Client: The target is an OB domain-containing protein, with this sequence: MKIREIKRGMSGISVEGKIVEKSETRRVRTRYGLRSVADVTIQDDTGSIKLSLWEEKIDSVSIGDRVKVSDAYVTEFRNELQLNIPRSGNLEITEENILEL

The starting binder is a nanobody: EVQLVESGGGLVQPGGSLRLSCAASGRTFDIFRMAWYRQAPGKGRELVAGIRLRGPSHYADSVKGRFTISRDNAKNTLYLQMNSLRPEDTAVYYCAASTSRNINLGWRDLELYDYWGQGTLVTVSS

Computed backbone of the complex, before any changes:
């Protein structure tokens, strides 16, 4: 689906976009212990949205990658929508940035 | 299928250097992620470094600043430059490869890697 079509409370969605920003990694205490998290901004021709990445996924992507997230769910913080990947979800790199040569 | 063959292991004094190579053959254009793992006697395999086809490299904290992973996609060869070697670097070093573009499994997940080499022994001793 296109990023502009994403609304609060959606789940089980698939979204594809190019990573245009990547935040600093931060450590967050969760019910599963201390975990690393970073946000990437993915962009398509209709808009952009943040995607939260946890643990080893953070180091598995870079700016310029095109990614597809599947079975994602949407949360909202301070009127900003975010995509999240549950354990059942997938993240795939569909295209690498060739300018990294 | 892919075949991986490591070379370059040997005996070196502490503070020395070695360069490991891993030659890949077969359906190598499908390879997306490659890694070096090591296994010391009596321990499990642990990640040393990983590299994507065109993306960034990743290193274990214990080797950052001392080891450099690189790959030559034209020659289908993975390298590990090991500098400032320490006795705790003594291990069998393995080349590993994955064809999956799905990144749900991270660099440290052994199940990520479909192909493994036979290993090359690195001994760091006086």

How does it sit?

Consultant: Every structure and outcome here is a computer prediction, not a measurement. Numbering runs sequentially along each chain, without an antibody scheme.

The binder's CDR3 pairs with a target strand: Arg101 and Ile103 form backbone hydrogen bonds with target Ile93 and Leu91, while Asn102 and Asn104 bond to target Asn90. In CDR2, Arg52 forms salt bridges with target Asp65 and Glu96, and His58 rests against target Asp59.

Client: With that as the reference, could R54K, P56L and W107E weaken the interaction?

Consultant: Yes, they likely weaken it greatly. In the reference, binder Arg54 and Pro56 touch target Glu96 and Ser62. The mutant cannot be placed reliably, so the cause is uncertain, though Glu107 may be repelled by target Glu56 and Asp59.

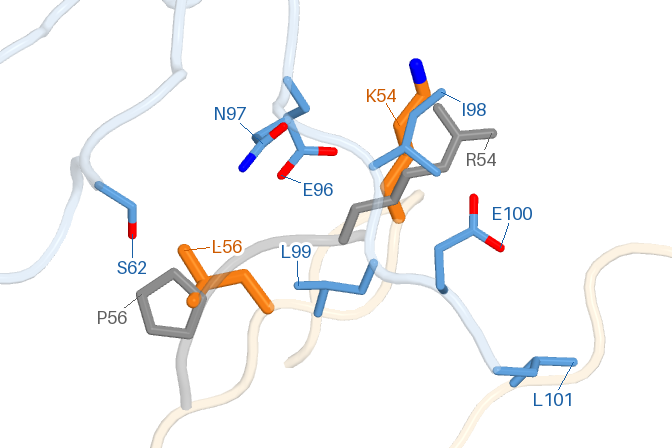
R54K and P56L near target Ser62 and Glu96, with old side chains gray, new ones orange and target residues blue. Only one of the repeated predictions is pictured each time, with dashes for its possible hydrogen bonds; the discussion ignores those that don't recur across predictions.

Client: Are R52Q, G55E and I103V bad news for binding?

Consultant: No, they are predicted to be good news, and this mutant becomes the reference. Binder Gln52 gives up arginine's salt bridges but keeps the bond to target Ser60, and the smaller Val103 preserves the strand pairing. Binder Leu53 and Arg101 now engage target Glu96, which may compensate.

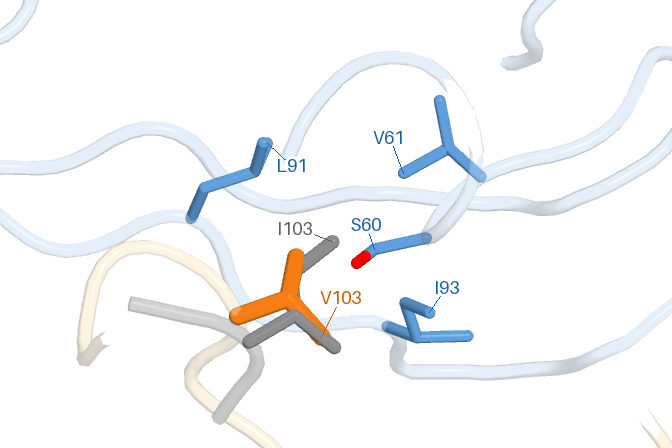
I103V beside target Ser60, Leu91 and Ile93.

Client: Is the mutant with Q52R, N102D and V103I predicted to be the better binder?

Consultant: Yes, predicted better, so it is the new reference. Binder Arg52 forms salt bridges with target Asp65 and Glu100, Ile103 also reaches target Val61, and Asp102 keeps asparagine's hydrogen bonds. Charge pairing plausibly helps, but no substitution is tested alone.

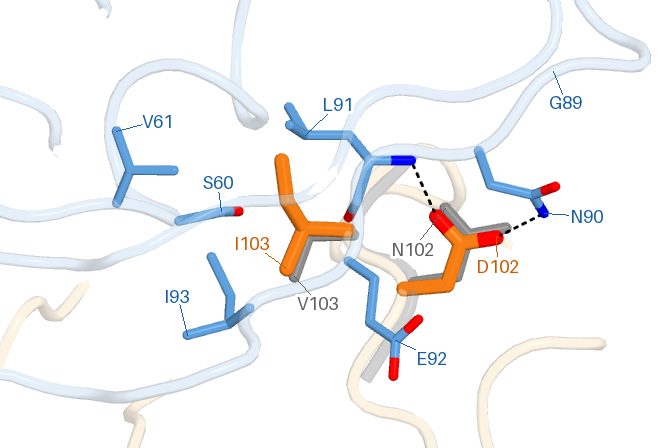
V103I and N102D beside target Val61, Asn90 and Leu91.

Client: Say what H58K and D102Y do to the interaction.

Consultant: They loosen it sharply in the prediction. Binder Lys58 gains a salt bridge with target Asp59 but loses histidine's contact with target Glu56. Tyr102 lies against target Asn90 and Glu92 without aspartate's hydrogen bonds, suggesting that bulk is a poor replacement for them.

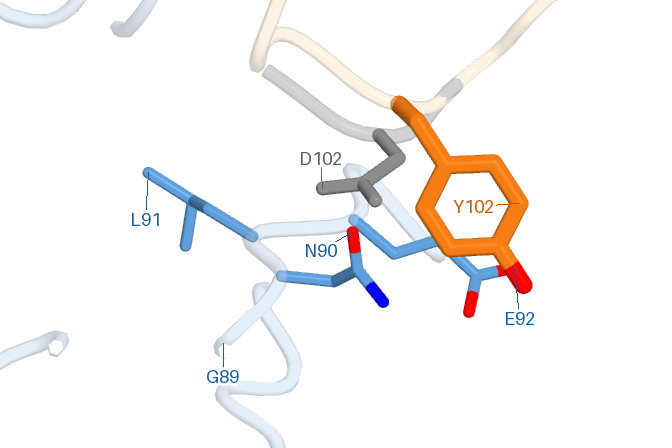
D102Y beside target Asn90, Leu91 and Glu92.

Client: What do R54Y and D102F do to the strength of the complex?

Consultant: They are expected to weaken it. Binder Tyr54 settles against target Glu100, which arginine only grazes. However, the Phe102 ring cannot reproduce aspartate's hydrogen bonds to target Asn90 and Leu91, a loss that may outweigh the added packing.

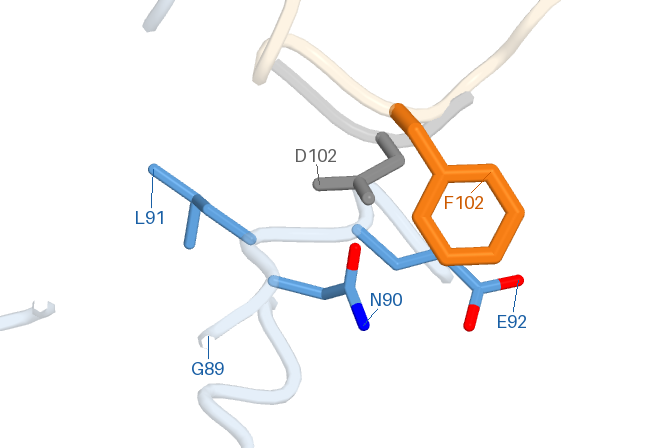
D102F beside target Asn90, Leu91 and Glu92.

Client: Tag the mutant with D102L and G106R as better, worse or a tie.

Consultant: Predicted worse, by a wide margin, with no dependable bound structure. Leu102 removes a polar group that bonds to the target strand, and Arg106 puts bulk close to target Glu56 and Lys57. Either could be responsible.

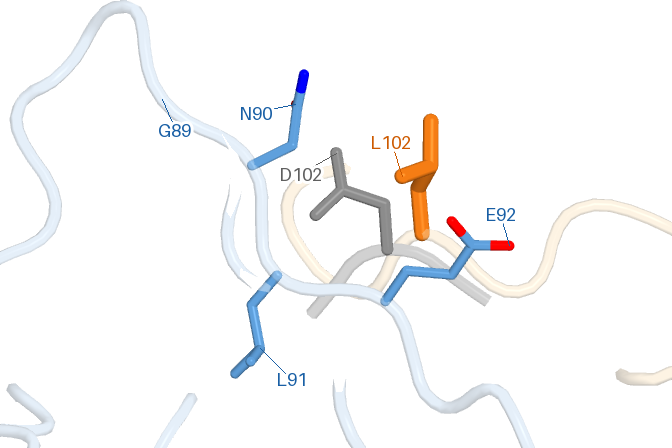
D102L near target Asn90 and Leu91.

Client: Could R52A, R54H and G106D weaken the interaction?

Consultant: Yes, they likely weaken it severely, and how the mutant would sit is unclear. Alanine cannot make the salt bridges from binder Arg52 to target Asp65 and Glu100. All three substitutions also shift the binder's charge negative, which probably suits this acidic surface poorly.

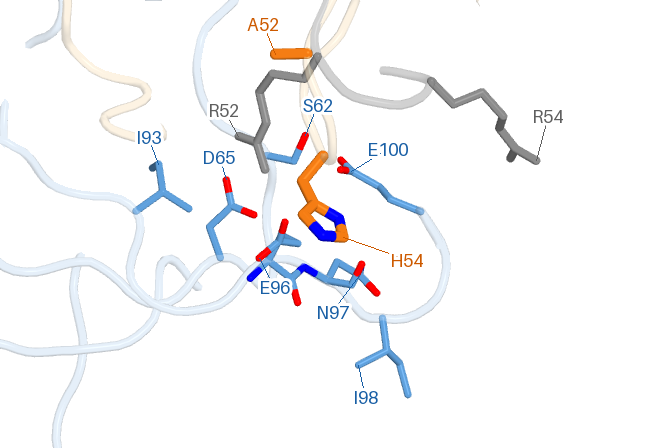
R52A and R54H laid onto the reference pose, near target Asp65, Glu96 and Glu100.

Client: Are S57T and I103V bad news for binding?

Consultant: No, the prediction is good news, and this mutant takes over as the reference. Binder Thr57, like serine, only brushes target Asp59. Val103 loses target Val61 but keeps the strand pairing, while binder Arg52 gains packing against target Ile93. These small shifts do not clearly explain the gain.

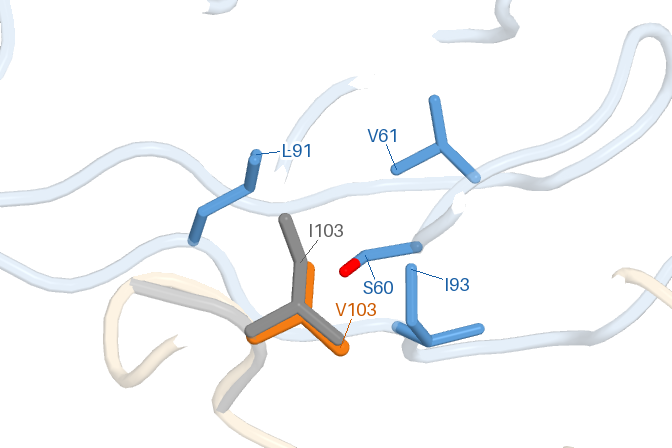
I103V among target Ser60, Val61, Leu91 and Ile93.

Client: Do D102L, V103S and N104Y give a better predicted binder?

Consultant: No, a far worse one, with no trustworthy placement. Serine offers less nonpolar surface than binder Val103 to target Leu91 and Ile93. Tyrosine may not fit where binder Asn104 bonds to target Lys57, Pro86 and Gly89, and Leu102 lacks aspartate's bonding group.

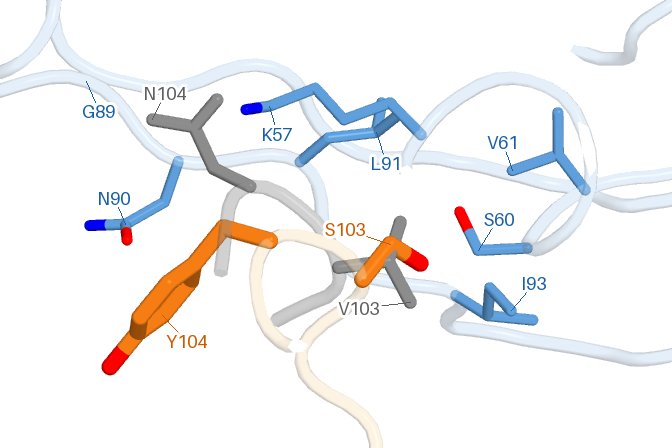
V103S and N104Y near target Lys57, Leu91 and Ile93.

Client: Say what T57A and V103I do to the interaction.

Consultant: They are predicted to loosen it. Binder Ala57 remains peripheral and Ile103 regains target Val61, but Arg52 leaves target Ile93 and Trp107 loses its bond to target Asp59. Isoleucine also appears in an earlier improvement, so its effect may depend on its neighbours.

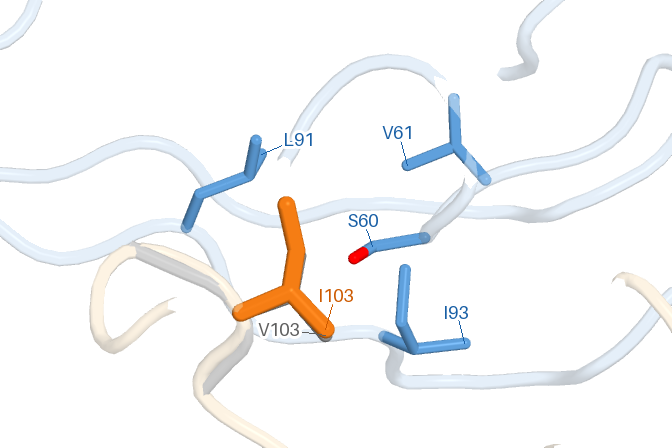
V103I beside target Val61, Leu91 and Ile93.

Client: What do R54T, N104S and W107F do to the strength of the complex?

Consultant: They weaken it greatly, as modelled. Binder Thr54 loses arginine's contacts with target Leu99 and Glu100. Ser104 bonds to target Asn90 and Leu91 in place of Pro86 and Gly89. Phe107, lacking tryptophan's ring NH, makes neither of the former hydrogen bonds to target Asp59 and Ser60.

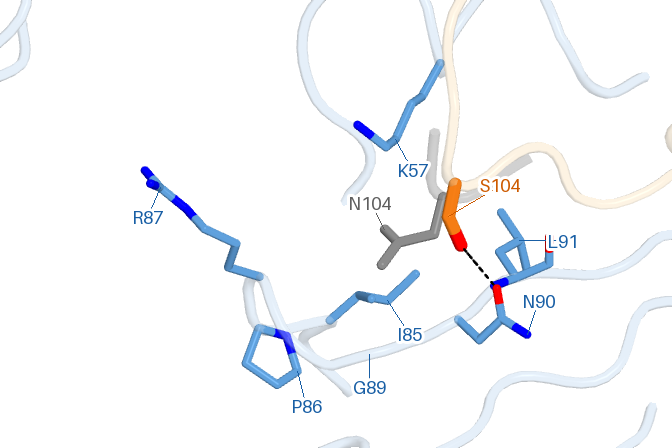
N104S among target Lys57, Pro86, Gly89 and Asn90.

Client: Is the mutant with H58F and D102Y better, worse or a tie?

Consultant: Much worse, by prediction. Binder Phe58 still touches target Asp59 but lacks histidine's hydrogen bond to it, and Tyr102 again forfeits the bonds to target Asn90 and Leu91. Packing alone seems insufficient against these polar partners.

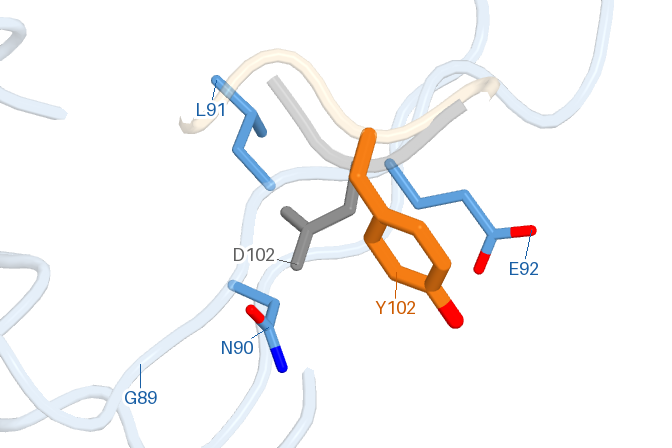
D102Y near target Asn90 and Glu92.

Client: Could E55G, V103I and N104S weaken the interaction?

Consultant: Yes, likely by a lot. Binder position 55 hardly meets the target either way, and Ile103 keeps valine's contacts. The clearest change is at Ser104, which loses target Lys57, Pro86 and Gly89, perhaps because it is too short to span them.

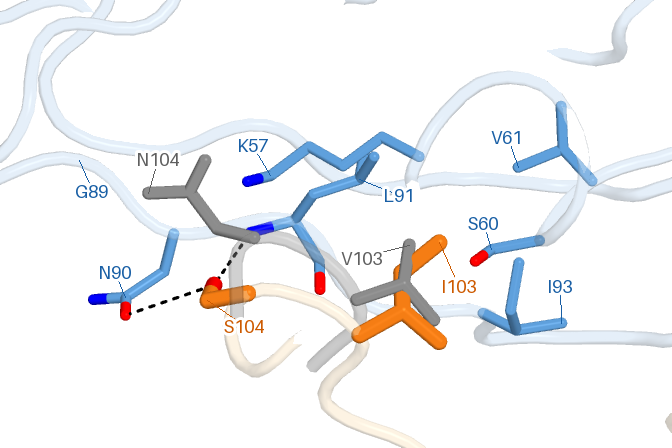
N104S and V103I near target Lys57, Gly89 and Leu91.

Client: Are R54N, P56N and R101E bad news for binding?

Consultant: Yes, very bad news in the prediction, which yields no convincing complex. Binder Arg101 pairs with target Glu96, so glutamate there would probably turn attraction into repulsion. Replacing Pro56, which rests on target Asp59 and Ser60, may also make CDR2 floppier.

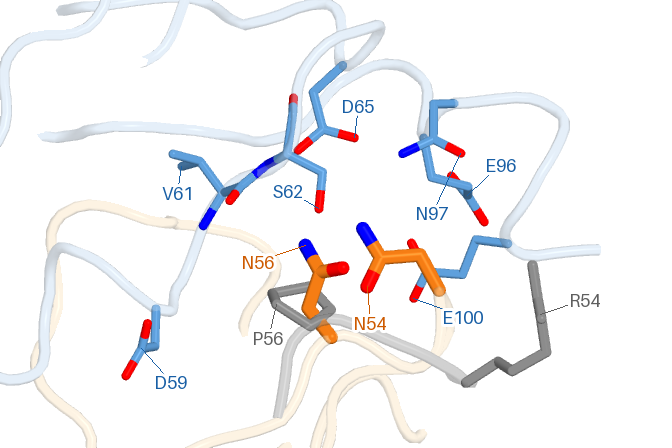
P56N and R54N laid onto the reference pose, near target Asp59, Ser62 and Glu100.

Client: Is the mutant with L53R, R54L and N104S predicted to bind better?

Consultant: No, predicted worse. Binder Arg53 adds a salt bridge to target Glu96 but loses leucine's hold on target Glu100, which Leu54 now scarcely reaches. Ser104 again lacks asparagine's bonding network. The new charge pair apparently cannot cover those losses.

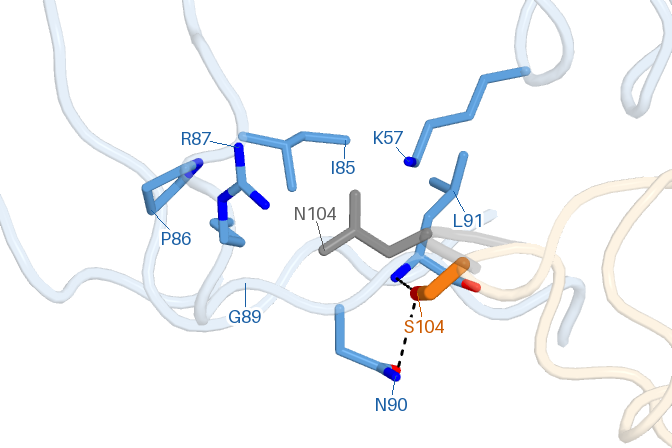
N104S near target Lys57, Pro86, Asn90 and Leu91.

Client: Say what D102E, N104S and G106A do to the interaction.

Consultant: They should loosen it greatly. Binder Glu102 keeps aspartate's charge but not its hydrogen bonds, hinting that length matters. Ser104 makes only glancing contact, and the new packing of Ala106 against target Glu56 does not appear to compensate.

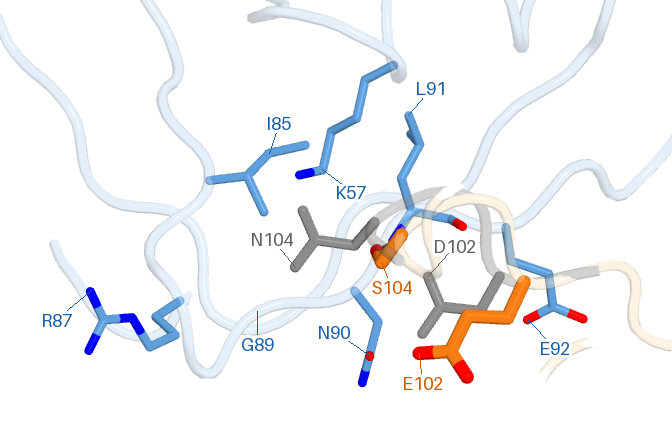
N104S and D102E near target Lys57, Asn90 and Leu91.

Client: What do R52H, R54I and D102N do to the strength of the complex?

Consultant: They are predicted to weaken it drastically, leaving its geometry uncertain. Binder Asn102 bonds to the target strand in earlier designs, so suspicion falls more on losing both arginines, which reach target Asp65, Leu99 and Glu100.

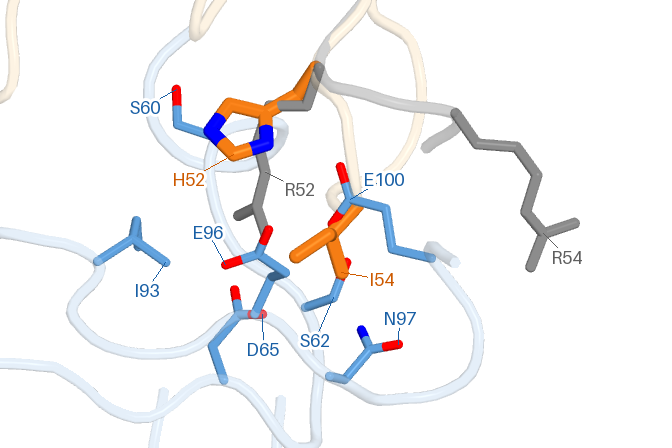
R52H and R54I laid onto the reference pose, near target Asp65, Ile93 and Glu100.

Client: Tag the mutant with R33S and H58R as better, worse or a tie.

Consultant: Predicted far worse, without a reliable binding position. Arginine may not fit where binder His58 meets target Glu56 and Asp59. Binder Arg33 only skims target Ser60, so its contacts explain little, though it could support the binder's own loops.

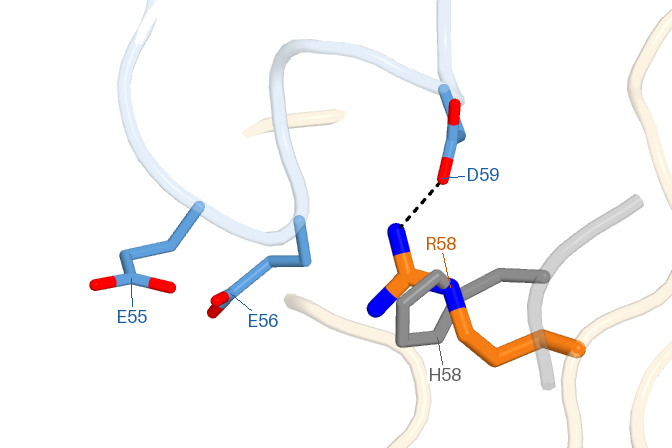
H58R near target Glu55, Glu56 and Asp59.

Client: Could E55D, N104L and G106N weaken the interaction?

Consultant: Yes, they likely weaken it a great deal. Binder Asp55 and Asn106 gain hydrogen bonds to target Ser62 and Lys57. But Leu104, though similar in size to asparagine, offers only packing, which may leave target backbone groups without bonding partners.

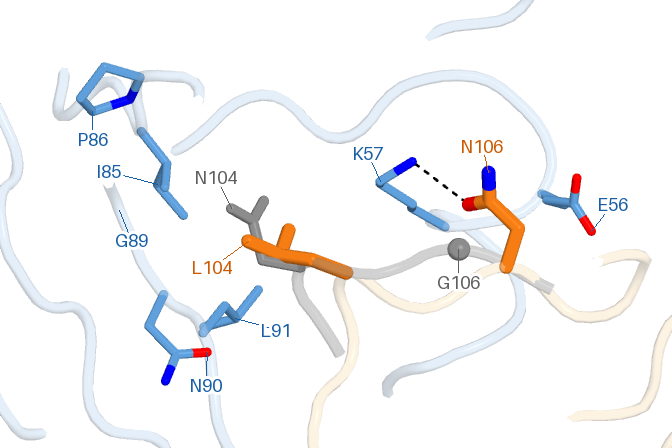
N104L and G106N near target Glu56, Lys57, Ile85 and Asn90.

Client: Which design comes out best overall?

Consultant: The reference established by S57T and I103V: EVQLVESGGGLVQPGGSLRLSCAASGRTFDIFRMAWYRQAPGKGRELVAGIRLREPTHYADSVKGRFTISRDNAKNTLYLQMNSLRPEDTAVYYCAASTSRDVNLGWRDLELYDYWGQGTLVTVSS

It differs from the start by G55E, S57T, N102D and I103V. It is predicted to bind far better, and its interface is modelled with confidence.

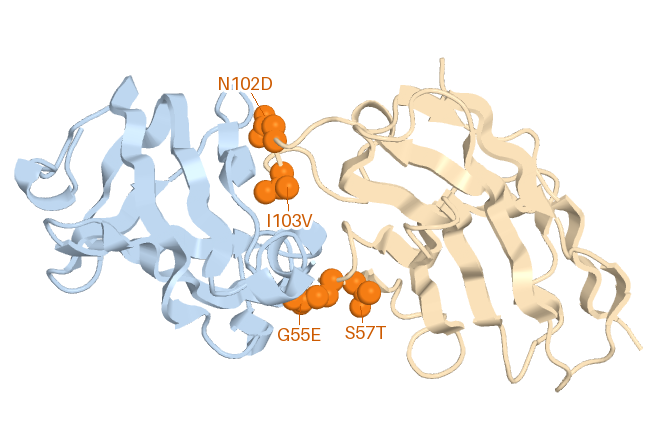
The whole final complex, with the target pale blue, the binder pale orange and side chains that differ from the start as orange spheres.

Client: What does this target want from a binder?

Consultant: The predictions favor a CDR3 that pairs its backbone with target Leu91 and Ile93. On the binder, that goes with Arg101 facing target Glu96, a short hydrogen-bonding aspartate or asparagine at 102, valine or possibly isoleucine at 103, and Asn104 linking target Lys57, Pro86 and Gly89. Trp107 adds packing and polar bonds nearby.

In CDR2, they favor Arg52 and Arg54 toward the acidic surface around target Asp65 and Glu100, although glutamine at 52 appears in one improved mutant. Binder Pro56 and His58 suit the patch around target Asp59.

They disfavor long or bulky residues at binder position 102, replacing Asn104, adding negative charge at 101 or 107, and trading hydrogen bonds for nonpolar contact. Because the substitutions come in groups, each preference remains an inference.